# A helical minibinder on a Lewinellaceae rhodanese domain

The surface covered by the binder was a mixture of helices and loops on a rhodanese domain-containing protein from Lewinellaceae. Tyrosines and a tryptophan lay among lysines and arginines, with acidic side chains projecting from the loops. The binder was a 64-residue helical miniprotein.

Target sequence: MSISLLRSAGFCLLMLAGVSCQSQPVPKELATSYSPLNEKLARTISADEYAISPTTAQGLDAPIYLDARETEEYQVSHLPGAVMIGYDRPNYKLLDGFAQDRPVVVYCTIGYRSERIAKKLRERGFEKVYNLYGSIYAWSLAGLPLEDAKGQPTERVHTYNKKWGSYLPESVEKVY

Starting binder sequence: METMKEQIERILRFAERQEAAGDKSFYVDNIIMLARNLLEDGAVDAIDLRILRRKLREYKEENQ

Modelled complex:
Amino acid sequence: MSISLLRSAGFCLLMLAGVSCQSQPVPKELATSYSPLNEKLARTISADEYAISPTTAQGLDAPIYLDARETEEYQVSHLPGAVMIGYDRPNYKLLDGFAQDRPVVVYCTIGYRSERIAKKLRERGFEKVYNLYGSIYAWSLAGLPLEDAKGQPTERVHTYNKKWGSYLPESVEKVY
Amino acid sequence: METMKEQIERILRFAERQEAAGDKSFYVDNIIMLARNLLEDGAVDAIDLRILRRKLREYKEENQ
């Protein structure tokens, strides 16, 4: 997985267009049903071996879901059973009681913060740490359950503002 | 009088200098990325700037 392989692939594509292939590639197995989100993901986070889809995450054996967002975001909704690790001051002590080979799935809004937390956890010796590609946005688009602060089902998603909300279709209930 | 964009750019440069001086904390990273996203997206409002200023203030209080 050397830089020369990337240059070879880029060389082939440059002959077809005067502009780089900015909207590619989001691998099919990671792509969401909403193209504007896929475009944002392609330019924001890595589609490497540590990136997994919501469907793949559901197939993991007893995964720990870590929310790398802020309290206000978590309280609107979060993945079932998710524990807040945060981002500004990550609470790594949450994992002291867990085996380092247990699957860990880190998520945030679309995957930027969680990608960095996941990398830090791997540096700390955790073996199976993944970034949820598209994070809570992708999870919501897949129709998967969310919980509110009281542990009850909800469809609401925290989106910060109108612009960030545009990466989800109008059918999603947004809060900001 | 500084525009909101100019204020965001100034905060970004401050955080980038902290990073360059060795502060590799997620606090600094979060300020940098929030500022860059606001500048890239082009739609900046007073709420977004207030959030960024709050994070900068929290960073400075933590590191005094």

Every structure and outcome here reflects how a computational model saw the interface, and none was measured at the bench. Each mutant was made from the best design available at that point, the working design, and compared with it. All substitutions were in the binder.

## Along the second helix

Y27V replaced a tyrosine in the binder's second helix with a small, branched side chain. The starting design could not be placed reliably on the target, so Tyr27 had no assignable partners. The predicted effect on binding was about neutral, and the tyrosine stayed. The mutant's position was also uncertain, leaving no contacts to interpret.

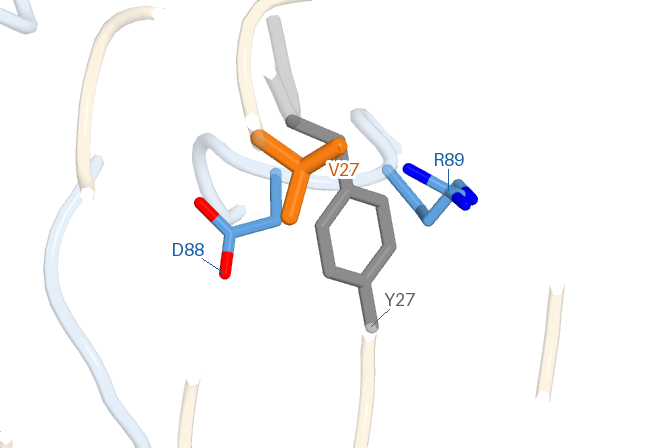
The Y27V site with target Asp88 and Arg89, showing the old side chain in gray, the new one in orange and target residues in blue. The close-ups each come from a single predicted structure, whose polar contacts are dashed; some don't hold up in repeat predictions, and the text doesn't count them.

D29N took the charge off binder Asp29, in the same helix, while keeping nearly the same shape. The aspartate's contacts were likewise undefined. The substitution was expected to weaken binding and was not kept. The mutant had no dependable placement either, so the structure offered no reason for the loss.

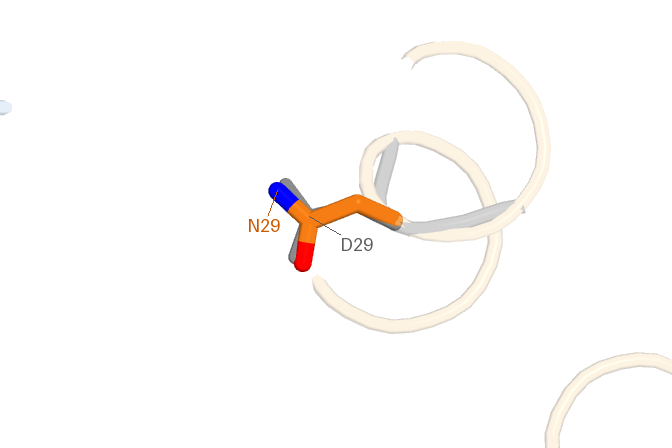
The D29N site, with the old binder laid onto the new pose and no target residue close enough to draw.

D29L put a hydrophobic side chain in place of that same aspartate. It weakened predicted binding, and the starting sequence remained the working design. Again the complex was too uncertain to read, although losses with both an amide and a hydrocarbon suggested that the carboxylate mattered.

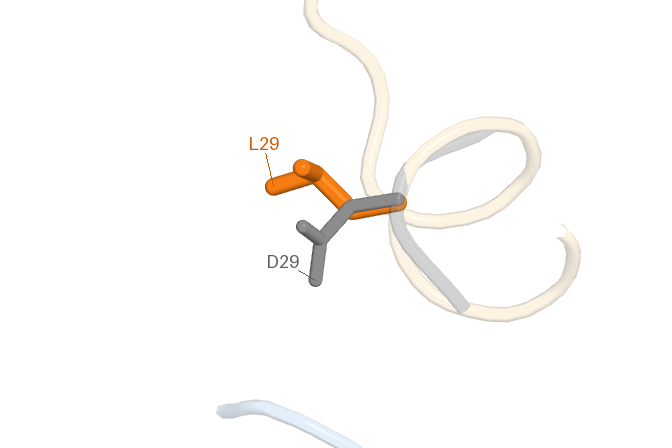
The D29L site, with the old binder superposed on the new pose and no target residue within drawing distance.

L38E introduced an acid toward the end of the second helix, where binder Leu38 had no defined partner. Carrying L38E, the binder was predicted to attach far more firmly, and this mutant became the working design. The complex now had a credible arrangement, in which Glu38 formed a salt bridge and a backbone hydrogen bond with target Lys163. A leucine side chain can offer a lysine neither charge nor hydrogen bonding, so the glutamate probably helped fix the helix in one position.

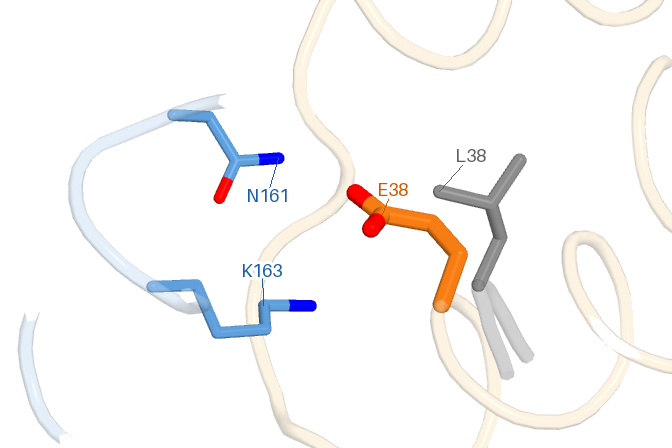
The L38E site with target Asn161 and Lys163.

M33F exchanged binder Met33, which rested against target Tyr112, for an aromatic residue. The modelled interaction was greatly reinforced, and Phe33 joined Glu38 in the working design. The ring kept the contact with Tyr112 and also reached target Thr44 and Trp164. A broad, rigid side chain probably filled the space among these residues better than a flexible methionine, with less conformational freedom to lose on binding.

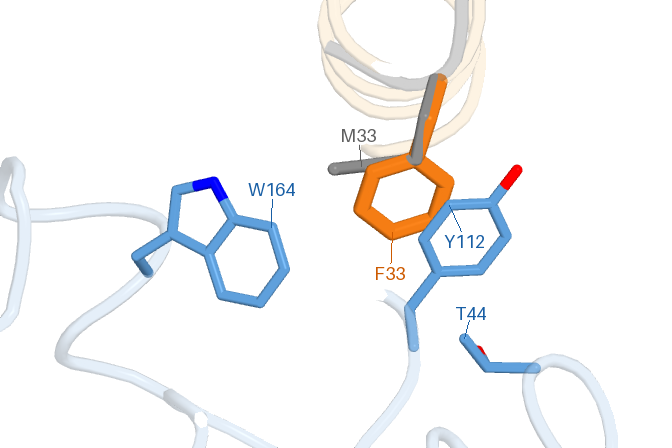
The M33F site with target Thr44, Tyr112 and Trp164.

## The third helix and the connecting loop

K55I removed a positive charge from the binder's third helix, where Lys55 formed salt bridges with target Glu70 and Asp88. In terms of predicted binding, it was a long step backward from the working design. With isoleucine there, the binder could no longer be positioned with confidence. The lysine, which was retained, appeared to anchor the helix to the target's acidic patch in a way that a short hydrocarbon could not.

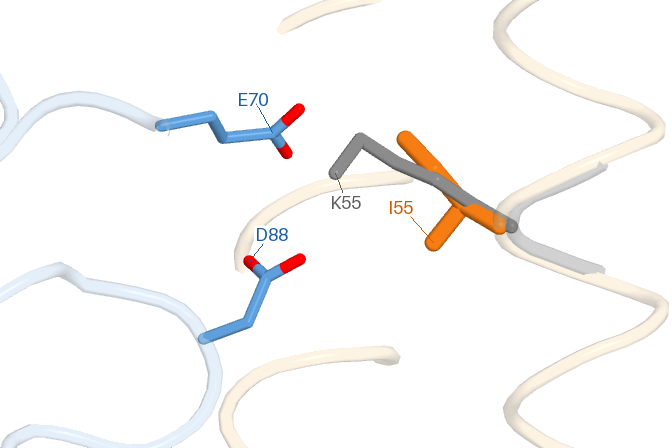
The K55I site with target Glu70 and Asp88, the mutant laid onto the earlier design's pose.

G42Q added a side chain in the loop between the binder's second and third helices, where Gly42 only grazed target Lys163. The prediction was strongly unfavorable, and the glycine stayed. Gln42 found no consistent partner, while the distant binder Glu62 came against target Arg89. These contacts did not explain so large a loss. Glycine can adopt backbone angles that are costly for other residues, and the loop may have depended on that freedom.

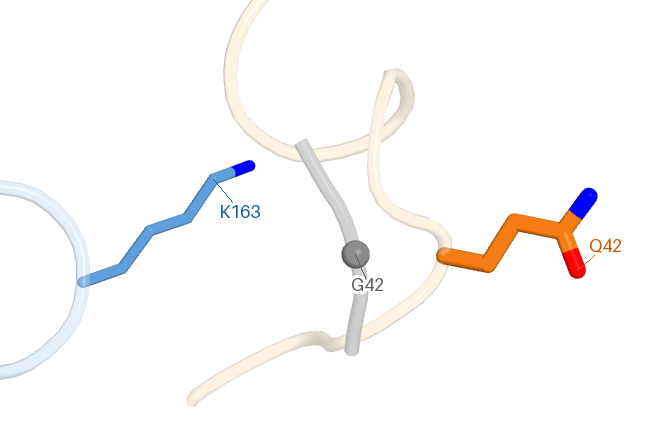
The G42Q site with target Lys163.

## The polar side chains of the second helix

N30D turned an amide into an acid at binder Asn30, which lay against target Tyr87 and hydrogen-bonded to Asp88. It was expected to weaken binding severely and was set aside. Asp30 still touched Tyr87, but the hydrogen bond was gone and its charge sat near target Glu70 and Asp88. Binder Glu58 also came close to Asp88, and binder Glu62 met target Arg89. The likely cost was replacing a hydrogen-bond donor with a carboxylate in an already acidic neighborhood.

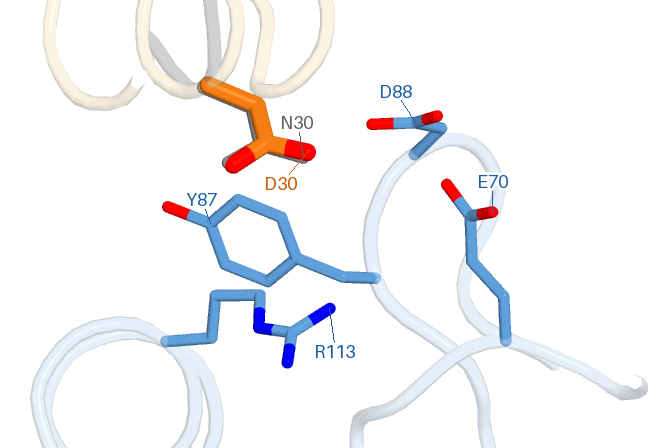
The N30D site with target Glu70, Tyr87, Asp88 and Arg113.

N30H placed an imidazole at the same position beside target Tyr87 and Asp88. It weakened computed binding, so the asparagine remained. His30 preserved both the contact with Tyr87 and the hydrogen bond to Asp88, and it also reached target Arg113. Nothing in those contacts accounted for the decline, a reminder that touching more of the target need not make a better interface.

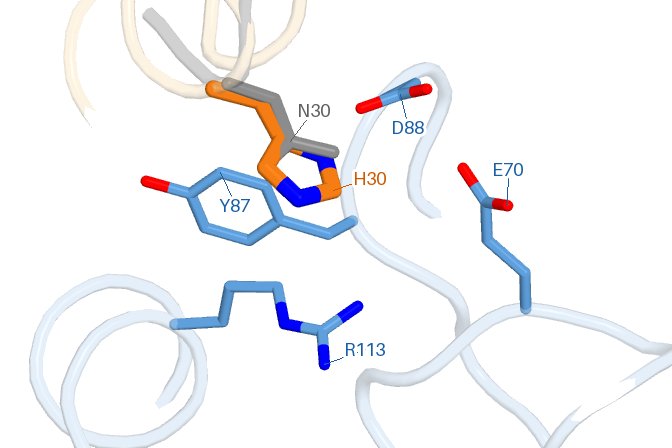
The N30H site with target Glu70, Tyr87, Asp88 and Arg113.

N37D put a charge on binder Asn37, which hydrogen-bonded to target Lys40 and leaned on Trp164. With this substitution the binder was predicted to hold less firmly, and it was not carried forward. Locally, Asp37 looked well accommodated: it formed salt bridges with target Lys40 and Lys163, a backbone hydrogen bond with Lys163, and a hydrogen bond to Trp164, against which it still lay. However, binder Glu38 lost its links to Lys163, and binder Ala43 lost its backbone hydrogen bond to that residue. The new acid seemed to compete for a lysine that was already well engaged.

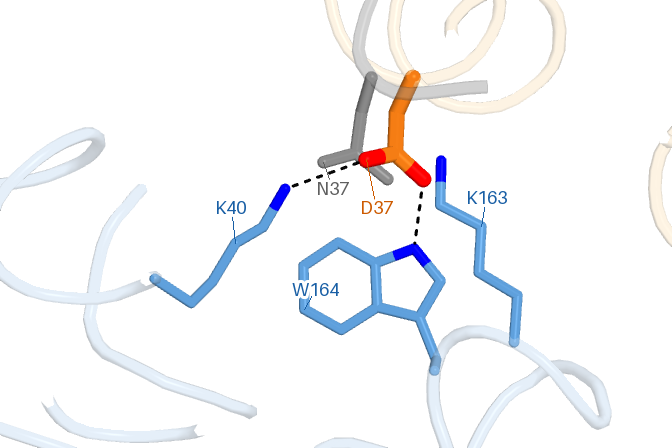
The N37D site with target Lys40, Lys163 and Trp164.

## The charged contacts across the interface

D29E lengthened binder Asp29 by a methylene. In the working design, this aspartate hydrogen-bonded to target Tyr87 and Tyr112, sat against Tyr112 and formed a salt bridge with Arg116. The modelled interaction was badly undermined, and the mutant was dropped. Glu29 made the same kinds of contact with the same residues, so the contacts gave no explanation. The longer chain may have needed a strained conformation to reach them.

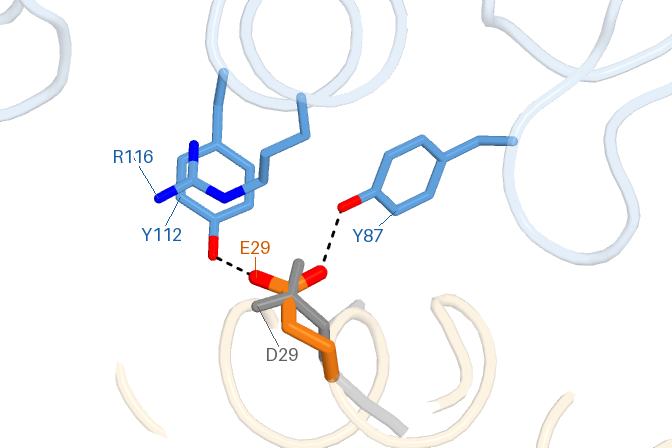
The D29E site with target Tyr87, Tyr112 and Arg116.

D29L was then made in the background of Glu38 and Phe33, removing the carboxylate held by target Tyr87, Tyr112 and Arg116. For predicted binding it was a large step down from the working design, which stayed as it was. Leu29 merely brushed Tyr112, and binder Ala43 lost its backbone hydrogen bond to target Lys163. Despite the nearby aromatic rings, this site appeared to call for a polar partner.

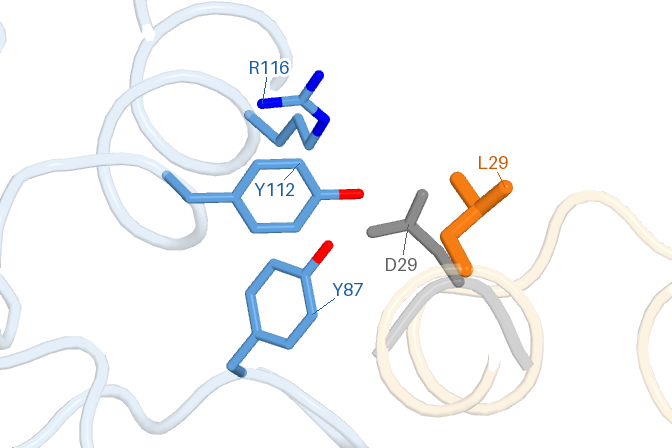
The D29L site with target Tyr87, Tyr112 and Arg116.

K55R kept the positive charge of binder Lys55 but changed the group that spanned target Glu70 and Asp88. The computed result was strongly unfavorable, and the lysine was kept. Arg55 paired with Asp88 alone, and the neighboring binder Arg54 lost its own salt bridge to Glu70. The bulkier, planar guanidinium presumably fitted this cluster less well than a compact amine. Taken with K55I, this suggested that both charge and geometry mattered here.

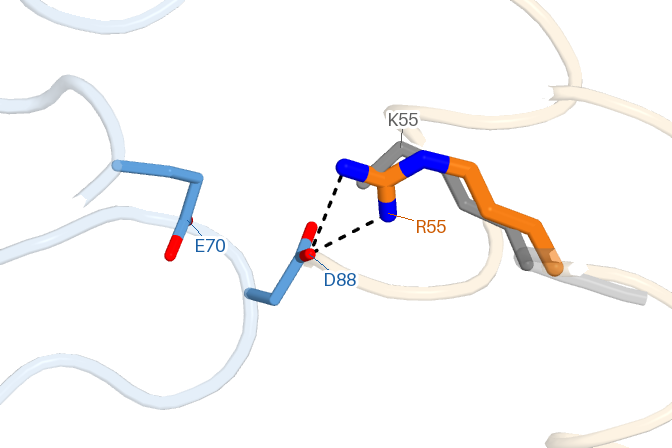
The K55R site with target Glu70 and Asp88.

D29S substituted a small hydroxyl for the binder carboxylate that engaged target Tyr87, Tyr112 and Arg116. It was expected to weaken binding greatly and was not retained. Ser29 kept only the hydrogen bond to Tyr87, while binder Glu58 approached the like charge of target Asp88. Serine was probably too short to span both tyrosines, and it had no charge to offer the arginine.

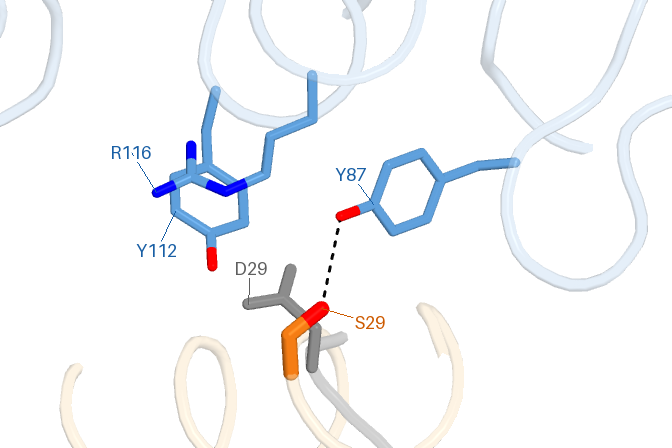
The D29S site with target Tyr87, Tyr112 and Arg116.

## The target segment from Tyr160 to Trp164

E38H replaced binder Glu38, which held target Lys163 through a salt bridge and a backbone hydrogen bond. It weakened predicted binding, and the glutamate stayed. His38 made only glancing contact with target Asn161 and Trp164. Across the interface, target Arg89 lost its contact with binder Tyr27 and gained one with binder Glu62. Releasing Lys163 was the likely cost, and it may have let the binder shift a little.

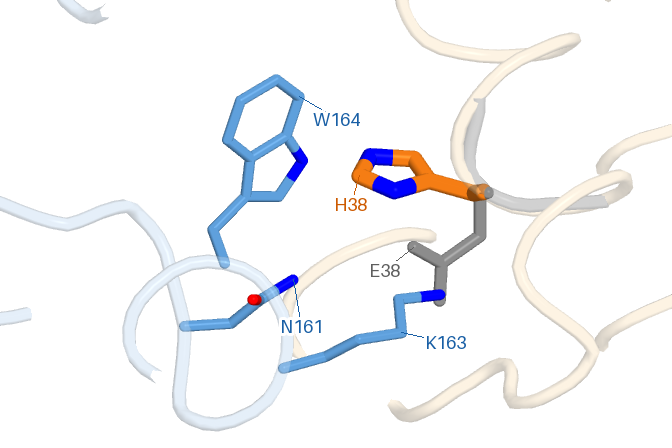
The E38H site with target Asn161, Lys163 and Trp164.

D48M put a flexible hydrophobic residue early in the binder's third helix, where Asp48 hydrogen-bonded to target Asn161. Carrying D48M, the binder was predicted to attach more firmly, and Met48 entered the working design alongside Phe33 and Glu38. The methionine settled against target Tyr160, while binder Asp45 took over hydrogen bonding to Asn161 and binder Glu40 gained a salt bridge with target Arg43. In exchange, target Lys163 lost its salt bridge with Glu38 and its backbone hydrogen bond with binder Ala43. Covering the tyrosine while keeping Asn161 satisfied plausibly outweighed those losses, though the gain could not be assigned to any one contact.

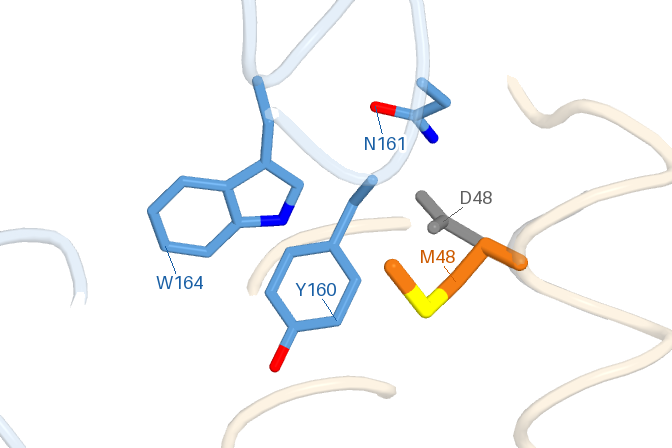
The D48M site with target Tyr160, Asn161 and Trp164.

L34M exchanged one hydrophobic residue for another at binder Leu34, which met target Tyr160 from the second helix. The modelled interaction was essentially undisturbed, and the working design kept its leucine. Met34 lay against the same tyrosine, although binder Asp41 lost its salt bridge with target Lys163. Either side chain seemed able to supply the nonpolar surface used at this position.

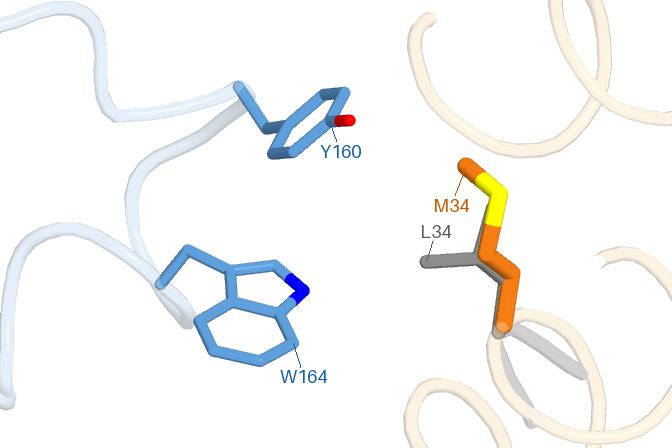
The L34M site with target Tyr160 and Trp164.

## The target loop from Tyr87 to Arg89

Y27N removed the ring of binder Tyr27, which lay across target Asp88 and Arg89. In predicted binding it was neither a clear gain nor a clear loss, so the working design was unchanged. Asn27 touched only Asp88, and binder Glu58 came near the negative charges of target Glu70 and Asp88. The ring apparently contributed little, in keeping with the earlier neutral result for valine.

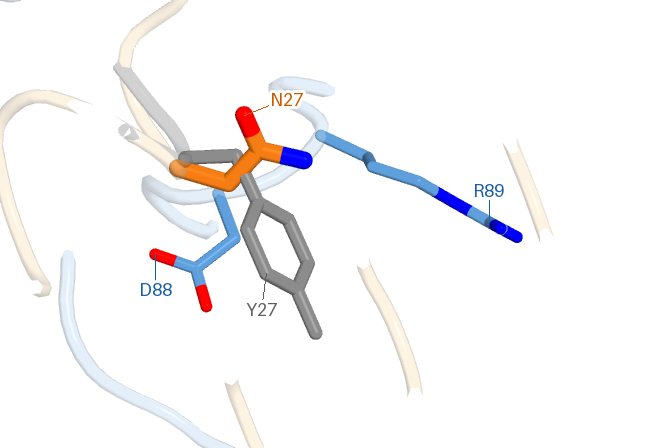
The Y27N site with target Asp88 and Arg89.

N30Y introduced a large aromatic residue at binder Asn30, which still touched target Tyr87 and hydrogen-bonded to Asp88. The prediction showed little net effect, and the asparagine was retained. Tyr30 contacted target Tyr87, Tyr112, Arg113 and Tyr160, with hydrogen bonds to Arg113 and Tyr160, and binder Glu62 came against target Arg89. However, the hydrogen bond to Asp88 disappeared, binder Leu34 lost contact with Tyr160, and binder Glu58 approached target Glu70 and Asp88. These changes may have roughly cancelled. Since a tyrosine was tolerated, bulk alone was unlikely to explain the earlier loss with histidine.

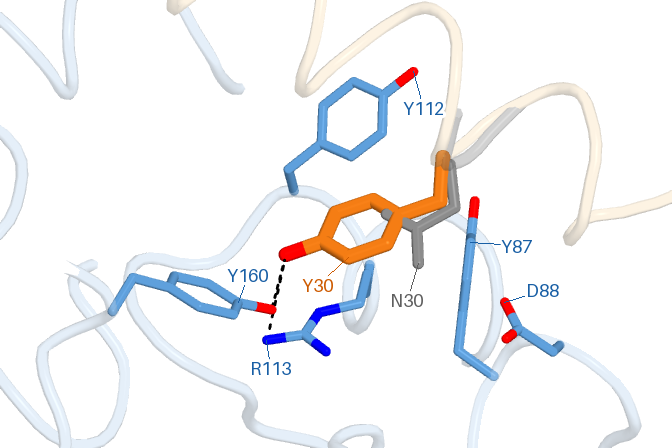
The N30Y site with target Tyr87, Asp88, Tyr112, Arg113 and Tyr160.

## The interface as a whole

The best design of the series carried M33F, L38E and D48M. Its predicted binding was far better than that of the starting sequence, and its interface was modelled with confidence.

Final binder sequence: METMKEQIERILRFAERQEAAGDKSFYVDNIIFLARNELEDGAVDAIMLRILRRKLREYKEENQ

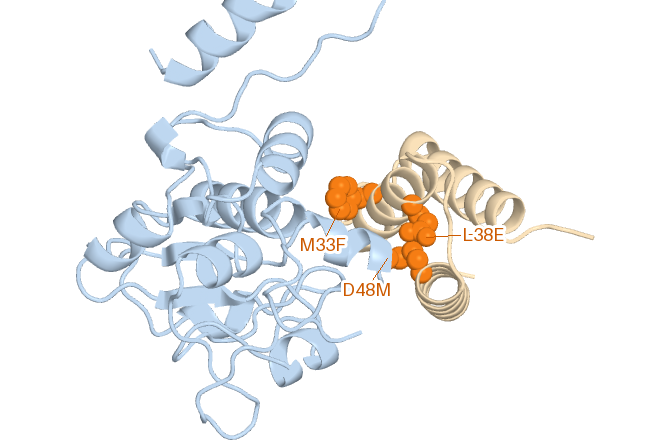
The whole final complex, with the target in pale blue, the binder in pale orange and the side chains that differ from the start as orange spheres.

The predictions favored a binder that covered the target's aromatic residues with nonpolar side chains from its second and third helices. Phenylalanine was preferred to methionine at binder position 33, against target Thr44, Tyr112 and Trp164. Methionine was preferred to aspartate at position 48, where it joined binder Leu34 and Ile51 around target Tyr160. Binder Phe26 lay among target Tyr87, Pro90, Arg116, Ile117 and Lys120, and binder Ile47 met target Asn161 and Tyr176, but positions 26, 47 and 51 were never varied.

The polar preferences were narrow. Aspartate ranked above every alternative tried at binder position 29, where it hydrogen-bonded to target Tyr87 and Tyr112, although its salt bridge to Arg116 was absent from the final model. Lysine was favored at position 55, facing target Glu70 and Asp88, with binder Arg54 also engaging Glu70. Glutamate was favored at position 38, though it ended with only its backbone hydrogen bond to target Lys163. Position 37 did better with asparagine than aspartate, position 30 accepted asparagine or tyrosine, and the loop did far better with Gly42 than with glutamine. Binder Glu40, Asp41 and Glu62 paired with the target's basic residues but went untested, while positions 27 and 34 tolerated the substitutions tried.

The predictions argued against an acid at binder position 30 beside the target's acidic patch, a histidine at 30 or 38, and an extra acid at 37 that could compete for target Lys163. They also argued against assuming that a substitution was safe because it conserved charge: at binder positions 29 and 55, the modelled interface favored a particular length and shape as well.